Engineer: The target is the outer membrane protein assembly factor BamE from Nitrobacteraceae: MRVLGVVALAAALCGCAFQRAQVAQDARAQMVGMSKEQVLACMGPPANKAAEGQTEVWSYNSGDGTVVASGSASYGSFSGRSSQRFCHINVVMSGGGVAAVNYQGPTGGLITAGEQCAYAVDPCVKKQ

The starting binder is a nanobody: DVQLVESGGGLVQPGGSLRLSCAASGRTSDIASMGWFRQAPGKEREFIGAIRLSNGYTYYALSEKGRFTISRDNSKNTLYLQMNSLRPEDTAVYYCAALDIRRDTSNGLLYWGQGTLVTVSS

In silico complex, binder last:
Amino acid sequence: MRVLGVVALAAALCGCAFQRAQVAQDARAQMVGMSKEQVLACMGPPANKAAEGQTEVWSYNSGDGTVVASGSASYGSFSGRSSQRFCHINVVMSGGGVAAVNYQGPTGGLITAGEQCAYAVDPCVKKQ
Amino acid sequence: DVQLVESGGGLVQPGGSLRLSCAASGRTSDIASMGWFRQAPGKEREFIGAIRLSNGYTYYALSEKGRFTISRDNSKNTLYLQMNSLRPEDTAVYYCAALDIRRDTSNGLLYWGQGTLVTVSS
């Protein structure tokens, strides 16, 4: 009973993360060629800008604050670890248009890589 | 298509306030965000801020320092820009913009209004 309930909840959470991972992957293709104004309209101003020649990199932070925690208890003691999921997004501009979108960080699990990036890029992606 | 019409511009004294409106019409159901830009004579178009329509989250350019506020009405077809503590350097044509998300990233994805002139002068 309780095991089935836990499995169902975990599957529902993975389903949403799968959708977000797909959105993030779609953004990498769909955002190429966007103007700076289009990026500002859908993502807002970047946290950082760097420029060298005709290349600009606009950096964004994305994520929902998800903390992945694990722990064990043995011999009357507890050992716990935690890690935070997040996405650092680099929007690379060349000649005033988006040339690439790159993701960095612990953006998801093994089969949900990139899902933390969707929170920032979702408004830039047409899902259908 | 989406059509945007700005209004509310005019002459205002330094330190004054002004509220711009942007009425959206046409195929507005696919608009992901709306925002404000401005362009002073001889300068590039400058981002002011935007609102994400799905959740109402607003973004502002860092230079605004809380003087400008973006909002929309309950019908969600009118975008507002409240401008306070206006300065002569705020003199510009103010443009409303609406982003329709498409895979094609040509200039046709971002709709623009005709602009409304704001002059801040004593």

Where do they meet?

Analyst: Mainly along target residues Glu37 to Pro45 and Pro123 to Lys126, both part helix and part loop. Numbering is sequential along each chain, with no antibody scheme. All effects on binding are estimated from computed structures, without experimental testing.

Engineer: In the binder, Arg52 rests on target Pro123, and Leu110 on target Glu37 and Gln38. Say whether Arg52Met/Leu110Tyr raises binding over the start, our baseline.

Analyst: It doesn't; predicted binding falls sharply, and no reliable pose emerges. Either the lost charge or the bulkier ring could be responsible.

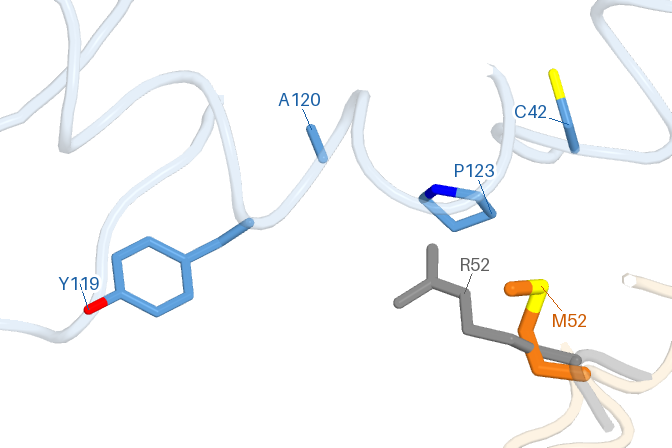
Arg52Met, old side chain gray and new orange, with target Cys42, Tyr119, Ala120 and Pro123 in blue. These views use one predicted model apiece and draw its polar contacts as dashes; the text counts only contacts that most of the models share.

Engineer: Ile101, in the binder's CDR3 loop, touches target Cys124 and Lys126. Suppose Ile101Phe were introduced. What would happen?

Analyst: Probably little change in predicted binding, so the baseline stays. The ring keeps both contacts and adds target Val125, suggesting room for a larger hydrophobic group without much benefit.

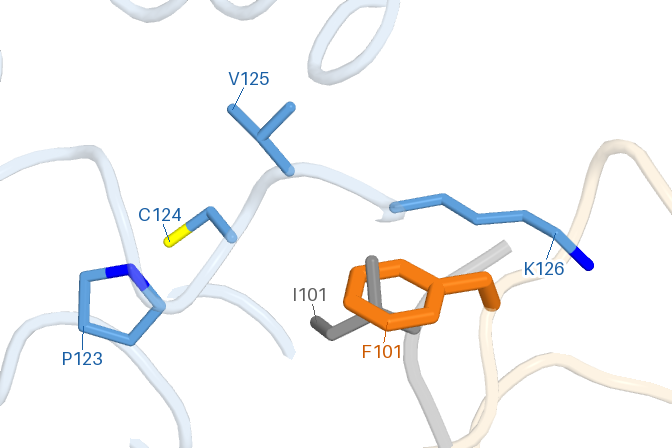
Ile101Phe beside target Pro123 to Lys126.

Engineer: CDR3's Ser106 has no steady partner, while Leu110 lies against target Glu37 and Gln38. True or false: Ser106Glu/Leu110Ile changes binding very little.

Analyst: False; modeled binding deteriorates greatly, leaving no dependable pose. Isoleucine branches nearer the backbone and may fit the target helix poorly, though the added charge could also matter.

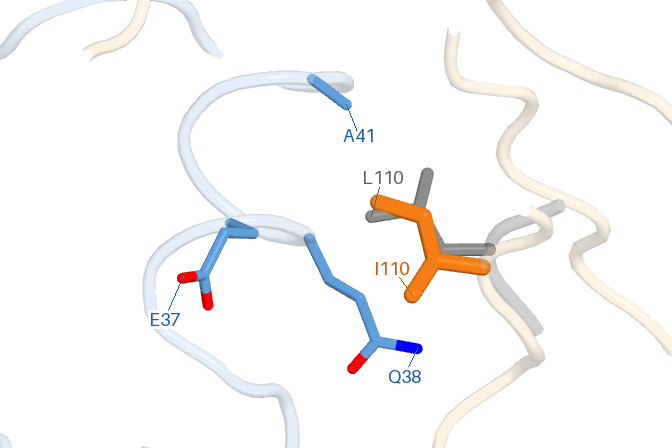
Leu110Ile beside target Glu37, Gln38 and Ala41.

Engineer: Back to binder Ile101, against target Cys124 and Lys126. Where does Ile101Glu land relative to the baseline?

Analyst: Far below it in the predictions, with its placement uncertain. Despite the nearby lysine, this spot seems to need nonpolar packing, and burying a carboxylate is costly.

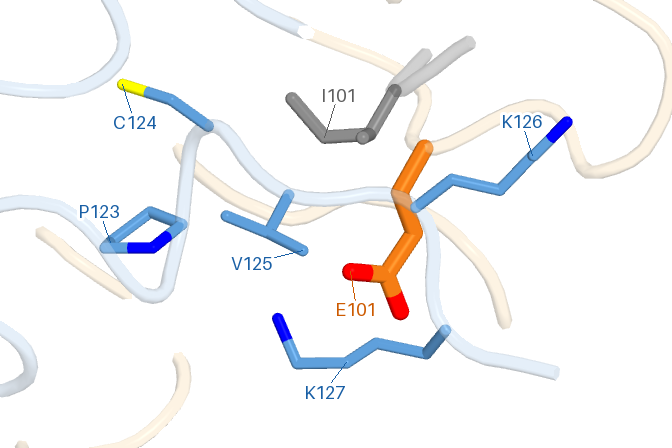
Ile101Glu beside target Pro123 to Lys127.

Engineer: CDR3's Leu99 meets target Gln38, Ala41 and Cys42, and Ile101 meets target Cys124 and Lys126. Briefly: Leu99Gln/Ile101Thr and binding?

Analyst: Severely impaired, as modeled, with no clear docking. Both replacements add polarity, probably weakening a hydrophobic patch, but their effects can't be separated.

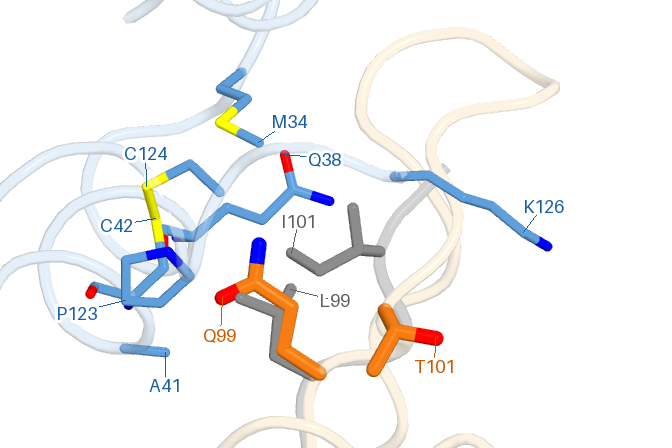
Leu99Gln/Ile101Thr beside target Gln38, Ala41, Cys42, Cys124 and Lys126.

Engineer: CDR1's Ala32 grazes target Pro123, and CDR3's Thr105 holds no lasting contact. Say whether Ala32Leu/Thr105Arg raises binding.

Analyst: It doesn't; expected binding drops steeply, and the pose is unresolved. Both side chains grow, so crowding at either is plausible.

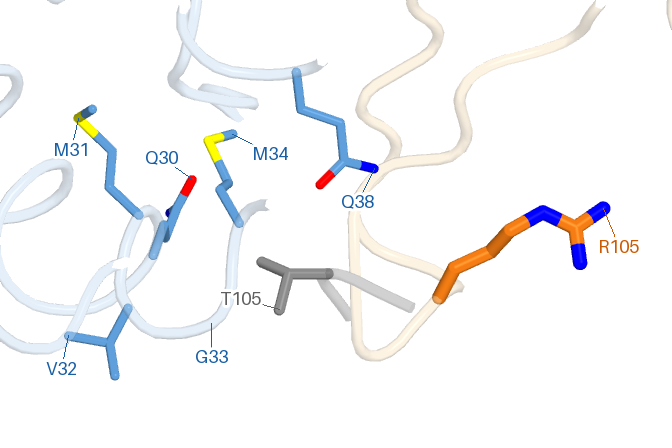
Thr105Arg beside target Gln30 to Met34 and Gln38.

Engineer: CDR2's Tyr59 hydrogen-bonds to the target's Cys42 backbone and covers its Met43, Gly44 and Pro45. Suppose Tyr59Ala were introduced. What would binding do?

Analyst: It is predicted to weaken greatly, with no convincing pose. Alanine has neither the hydroxyl for that bond nor the ring for that packing, which likely explains the loss.

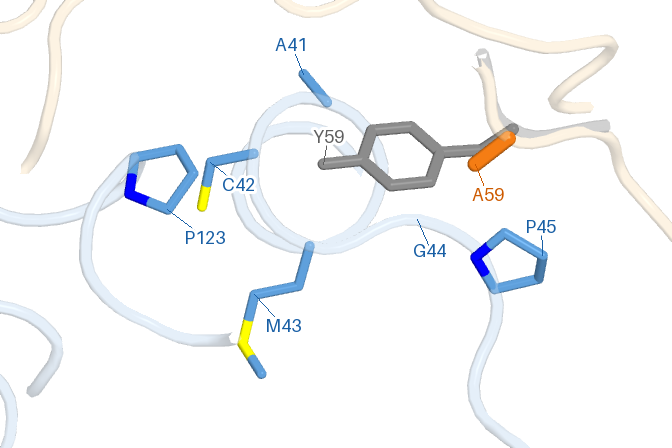
Tyr59Ala beside target Ala41 to Pro45.

Engineer: True or false: Ala32Pro, where the binder's alanine only brushes target Pro123, changes binding very little.

Analyst: False; predicted binding improves, making this the new baseline. Binder Pro32 now sits against target Pro123, and binder Ala50 gains contact with target Ala41. The compact ring may fill a gap while stiffening CDR1.

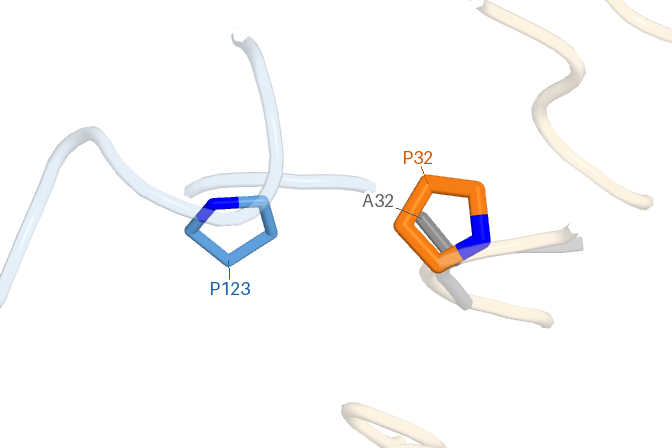
Ala32Pro beside target Pro123.

Engineer: Binder Ile101 now touches target Cys124, Val125 and Lys126; its neighbor in CDR3, Arg102, has no regular partner. Where does Ile101Leu/Arg102Ser land?

Analyst: Above the baseline in computed binding, so both replacements carry forward. Leucine keeps all three contacts, and serine just reaches target Lys126. Leucine may fit better, or removing a positive charge near that lysine may help.

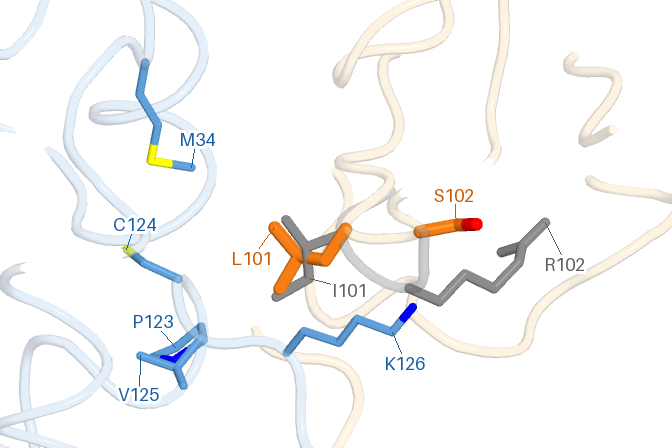
Ile101Leu/Arg102Ser beside target Met34 and Pro123 to Lys126.

Engineer: Binder Ser33 and Tyr59 hydrogen-bond to the target backbone at Ala41 and Cys42 respectively, the tyrosine also covering target Met43 and Gly44. Briefly: Ser33Asn/Tyr59Trp and binding?

Analyst: A large predicted loss, without a trustworthy pose. Both new side chains can donate hydrogen bonds, but their different reach may spoil the geometry.

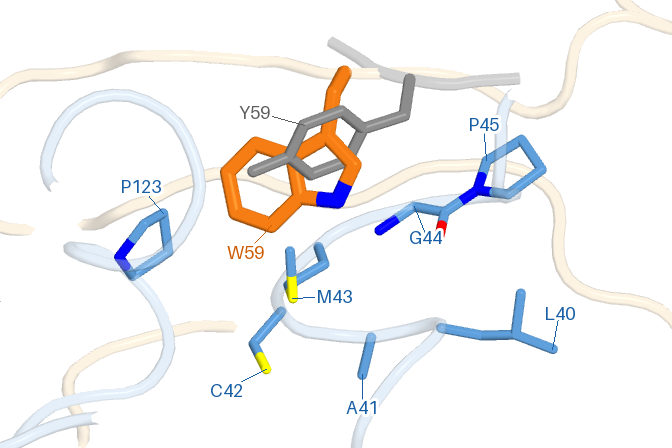
Tyr59Trp beside target Leu40 to Pro45.

Engineer: Binder Leu101 lies along target Cys124, Val125 and Lys126. Say whether Leu101Ala raises binding.

Analyst: It doesn't; modeled binding is far lower, and no pose is well supported. A methyl group is probably too short to cover that surface.

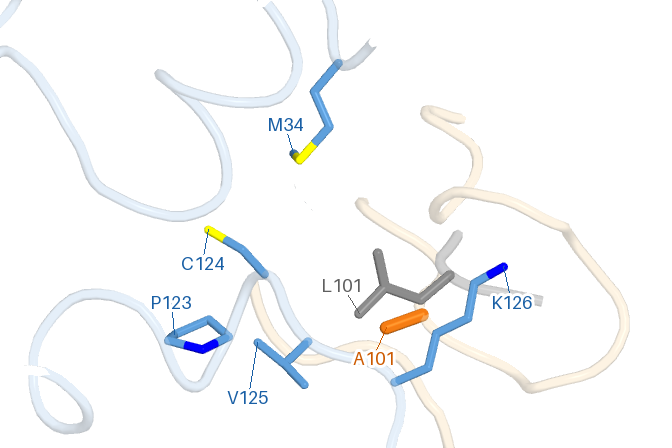
Leu101Ala beside target Met34 and Pro123 to Lys126.

Engineer: CDR2's Arg52 now hydrogen-bonds to the target backbone at Tyr119 and Ala120, besides touching its Pro123. Binder Leu101 has the same three partners. Suppose the step were Arg52Gly/Leu101Ile?

Analyst: Binding would be expected to weaken greatly. The pose shifts; isoleucine retains those partners, while glycine loses the bonds and only skims target Pro123. That points toward the missing arginine, though this step doesn't isolate it.

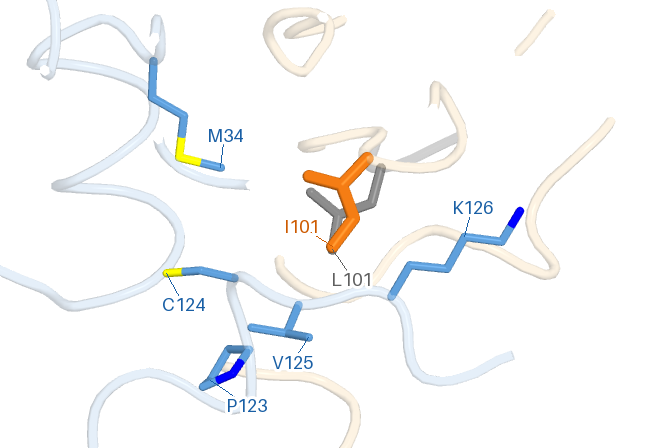
Leu101Ile beside target Met34 and Pro123 to Lys126.

Engineer: Binder Pro32 meets target Pro123, and Leu101 spans target Cys124 to Lys126. True or false: Pro32His/Leu101Trp changes binding very little.

Analyst: False; computed binding deteriorates badly, with no settled pose. Either larger ring might crowd the interface, even though phenylalanine is tolerated at binder position 101 in the starting design.

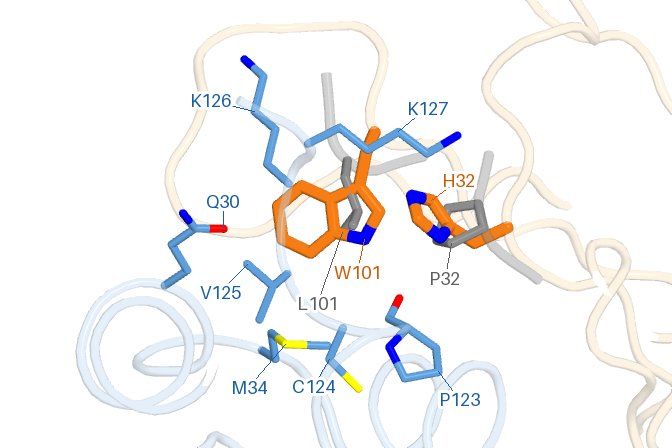
Pro32His/Leu101Trp beside target Gln30, Met34 and Pro123 to Lys127.

Engineer: Take Arg52Met alone, replacing the binder arginine that bonds to target Tyr119 and Ala120 and leans on Pro123. Where does it land?

Analyst: Far below the baseline, by prediction, and it can't be placed reliably. Methionine is long but cannot donate those hydrogen bonds, so arginine's charged tip appears important.

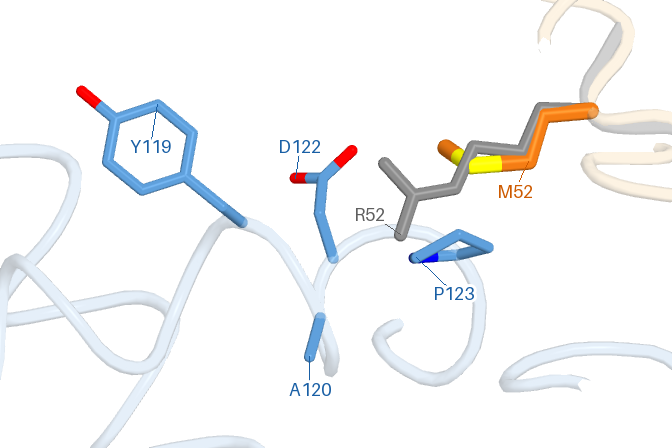
Arg52Met beside target Tyr119, Ala120, Asp122 and Pro123.

Engineer: In CDR3, Ser106 lacks a stable contact and Leu109 grazes target Gln38. Briefly: Ser106Pro/Leu109Glu and binding?

Analyst: Predicted to improve it, and the pair joins the baseline. The proline's backbone hydrogen-bonds to target Lys126, while glutamate only grazes target Gln38. Proline may preshape the loop, and glutamate may suit an exposed position; neither earns sole credit.

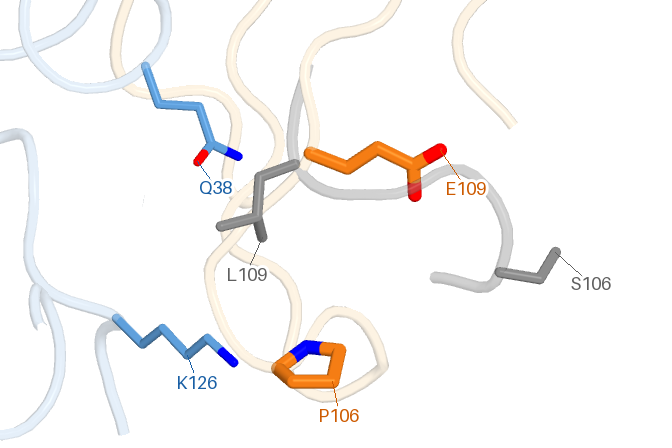
Ser106Pro/Leu109Glu beside target Gln38 and Lys126.

Engineer: CDR1's Ser33 bonds to the target's Ala41 backbone, and binder Leu101 contacts target Cys124 to Lys126. Say whether Ser33Tyr/Leu101Met raises binding.

Analyst: It doesn't; predicted binding plunges, and the pose is uncertain. Tyrosine may be too big for serine's place, though methionine could contribute.

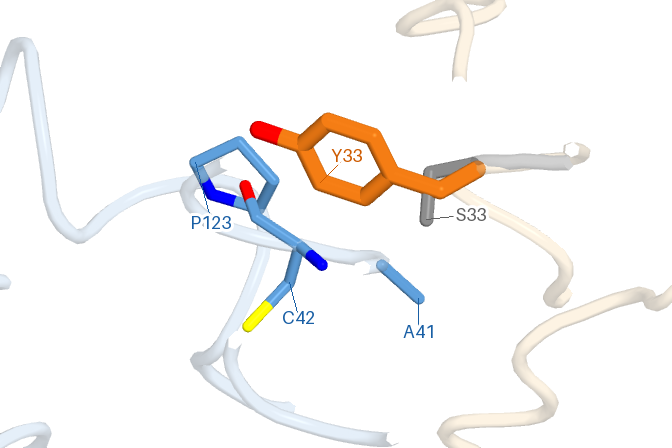
Ser33Tyr beside target Ala41, Cys42 and Pro123.

Engineer: Binder Pro32 rests on target Pro123, and Leu110 on target Glu37 and Gln38. Suppose Pro32Ile/Leu110His were introduced. What follows?

Analyst: Much weaker modeled binding, with no credible pose. Losing proline's compact fit or leucine's nonpolar surface could each explain it.

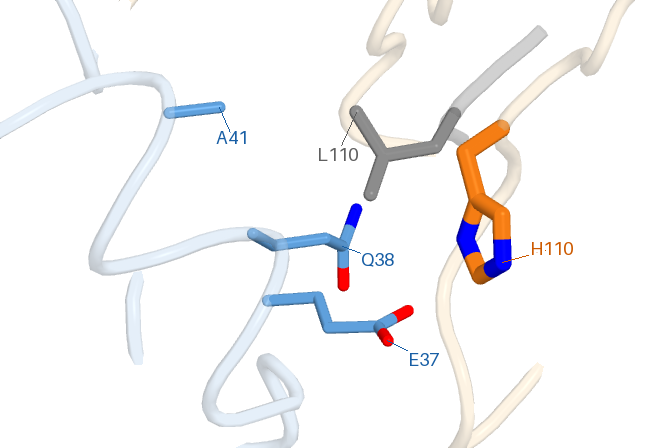
Leu110His beside target Glu37, Gln38 and Ala41.

Engineer: Binder Arg52 currently bonds to the target's Tyr119 backbone and touches its Pro123; binder Glu109 brushes target Gln38. True or false: Arg52Pro/Glu109Tyr changes binding very little.

Analyst: False; predicted binding deteriorates sharply. The new proline still touches target Pro123 and the tyrosine skims Gln38, but the Tyr119 bond goes, as does binder Pro32's packing. Binder Ser54 and Asn107 gain hydrogen bonds to target Asp122 and Gln38 respectively, apparently too little compensation.

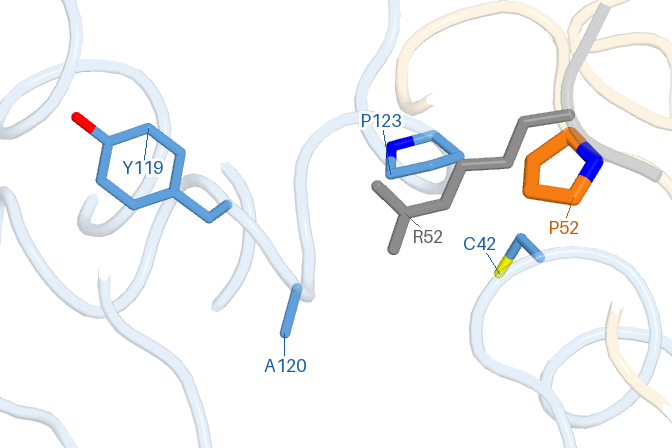
Arg52Pro beside target Cys42, Tyr119, Ala120 and Pro123.

Engineer: Which design ranks highest overall?

Analyst: The one carrying Ala32Pro/Ile101Leu/Arg102Ser/Ser106Pro/Leu109Glu, with a confidently modeled interface and predicted binding far above the start: DVQLVESGGGLVQPGGSLRLSCAASGRTSDIPSMGWFRQAPGKEREFIGAIRLSNGYTYYALSEKGRFTISRDNSKNTLYLQMNSLRPEDTAVYYCAALDLSRDTPNGELYWGQGTLVTVSS

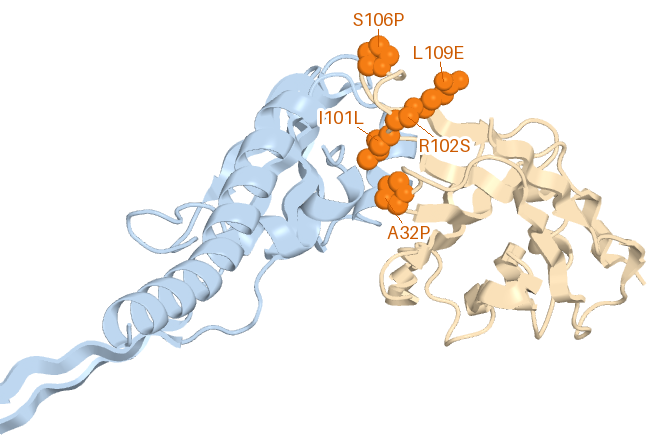
The final complex, target pale blue and binder pale orange, with side chains that differ from the start as orange spheres.

Engineer: So what does this target want from a binder?

Analyst: The predictions favor hydrogen bonds to its backbone, alongside nonpolar packing. Single replacements give the clearest support to binder Arg52 for target Tyr119, Tyr59 for target Cys42 to Gly44, and Pro32 for target Pro123. Binder position 101 needs a sizable hydrophobic side chain, such as leucine, against target Cys124 to Lys126.

Paired replacements suggest, less firmly, keeping the binder's small Ser33 and its Leu99 and Leu110 against the target helix. They also favor a CDR3 with Ser102, Pro106 and Glu109, whose backbone bonds to target Lys126.

The predictions argue against a negative charge or a tiny side chain at binder position 101, and against stripping away Tyr59's ring or Arg52's charged tip. Bulky residues at binder positions 32 and 33 also look risky, though they appear only in pairs.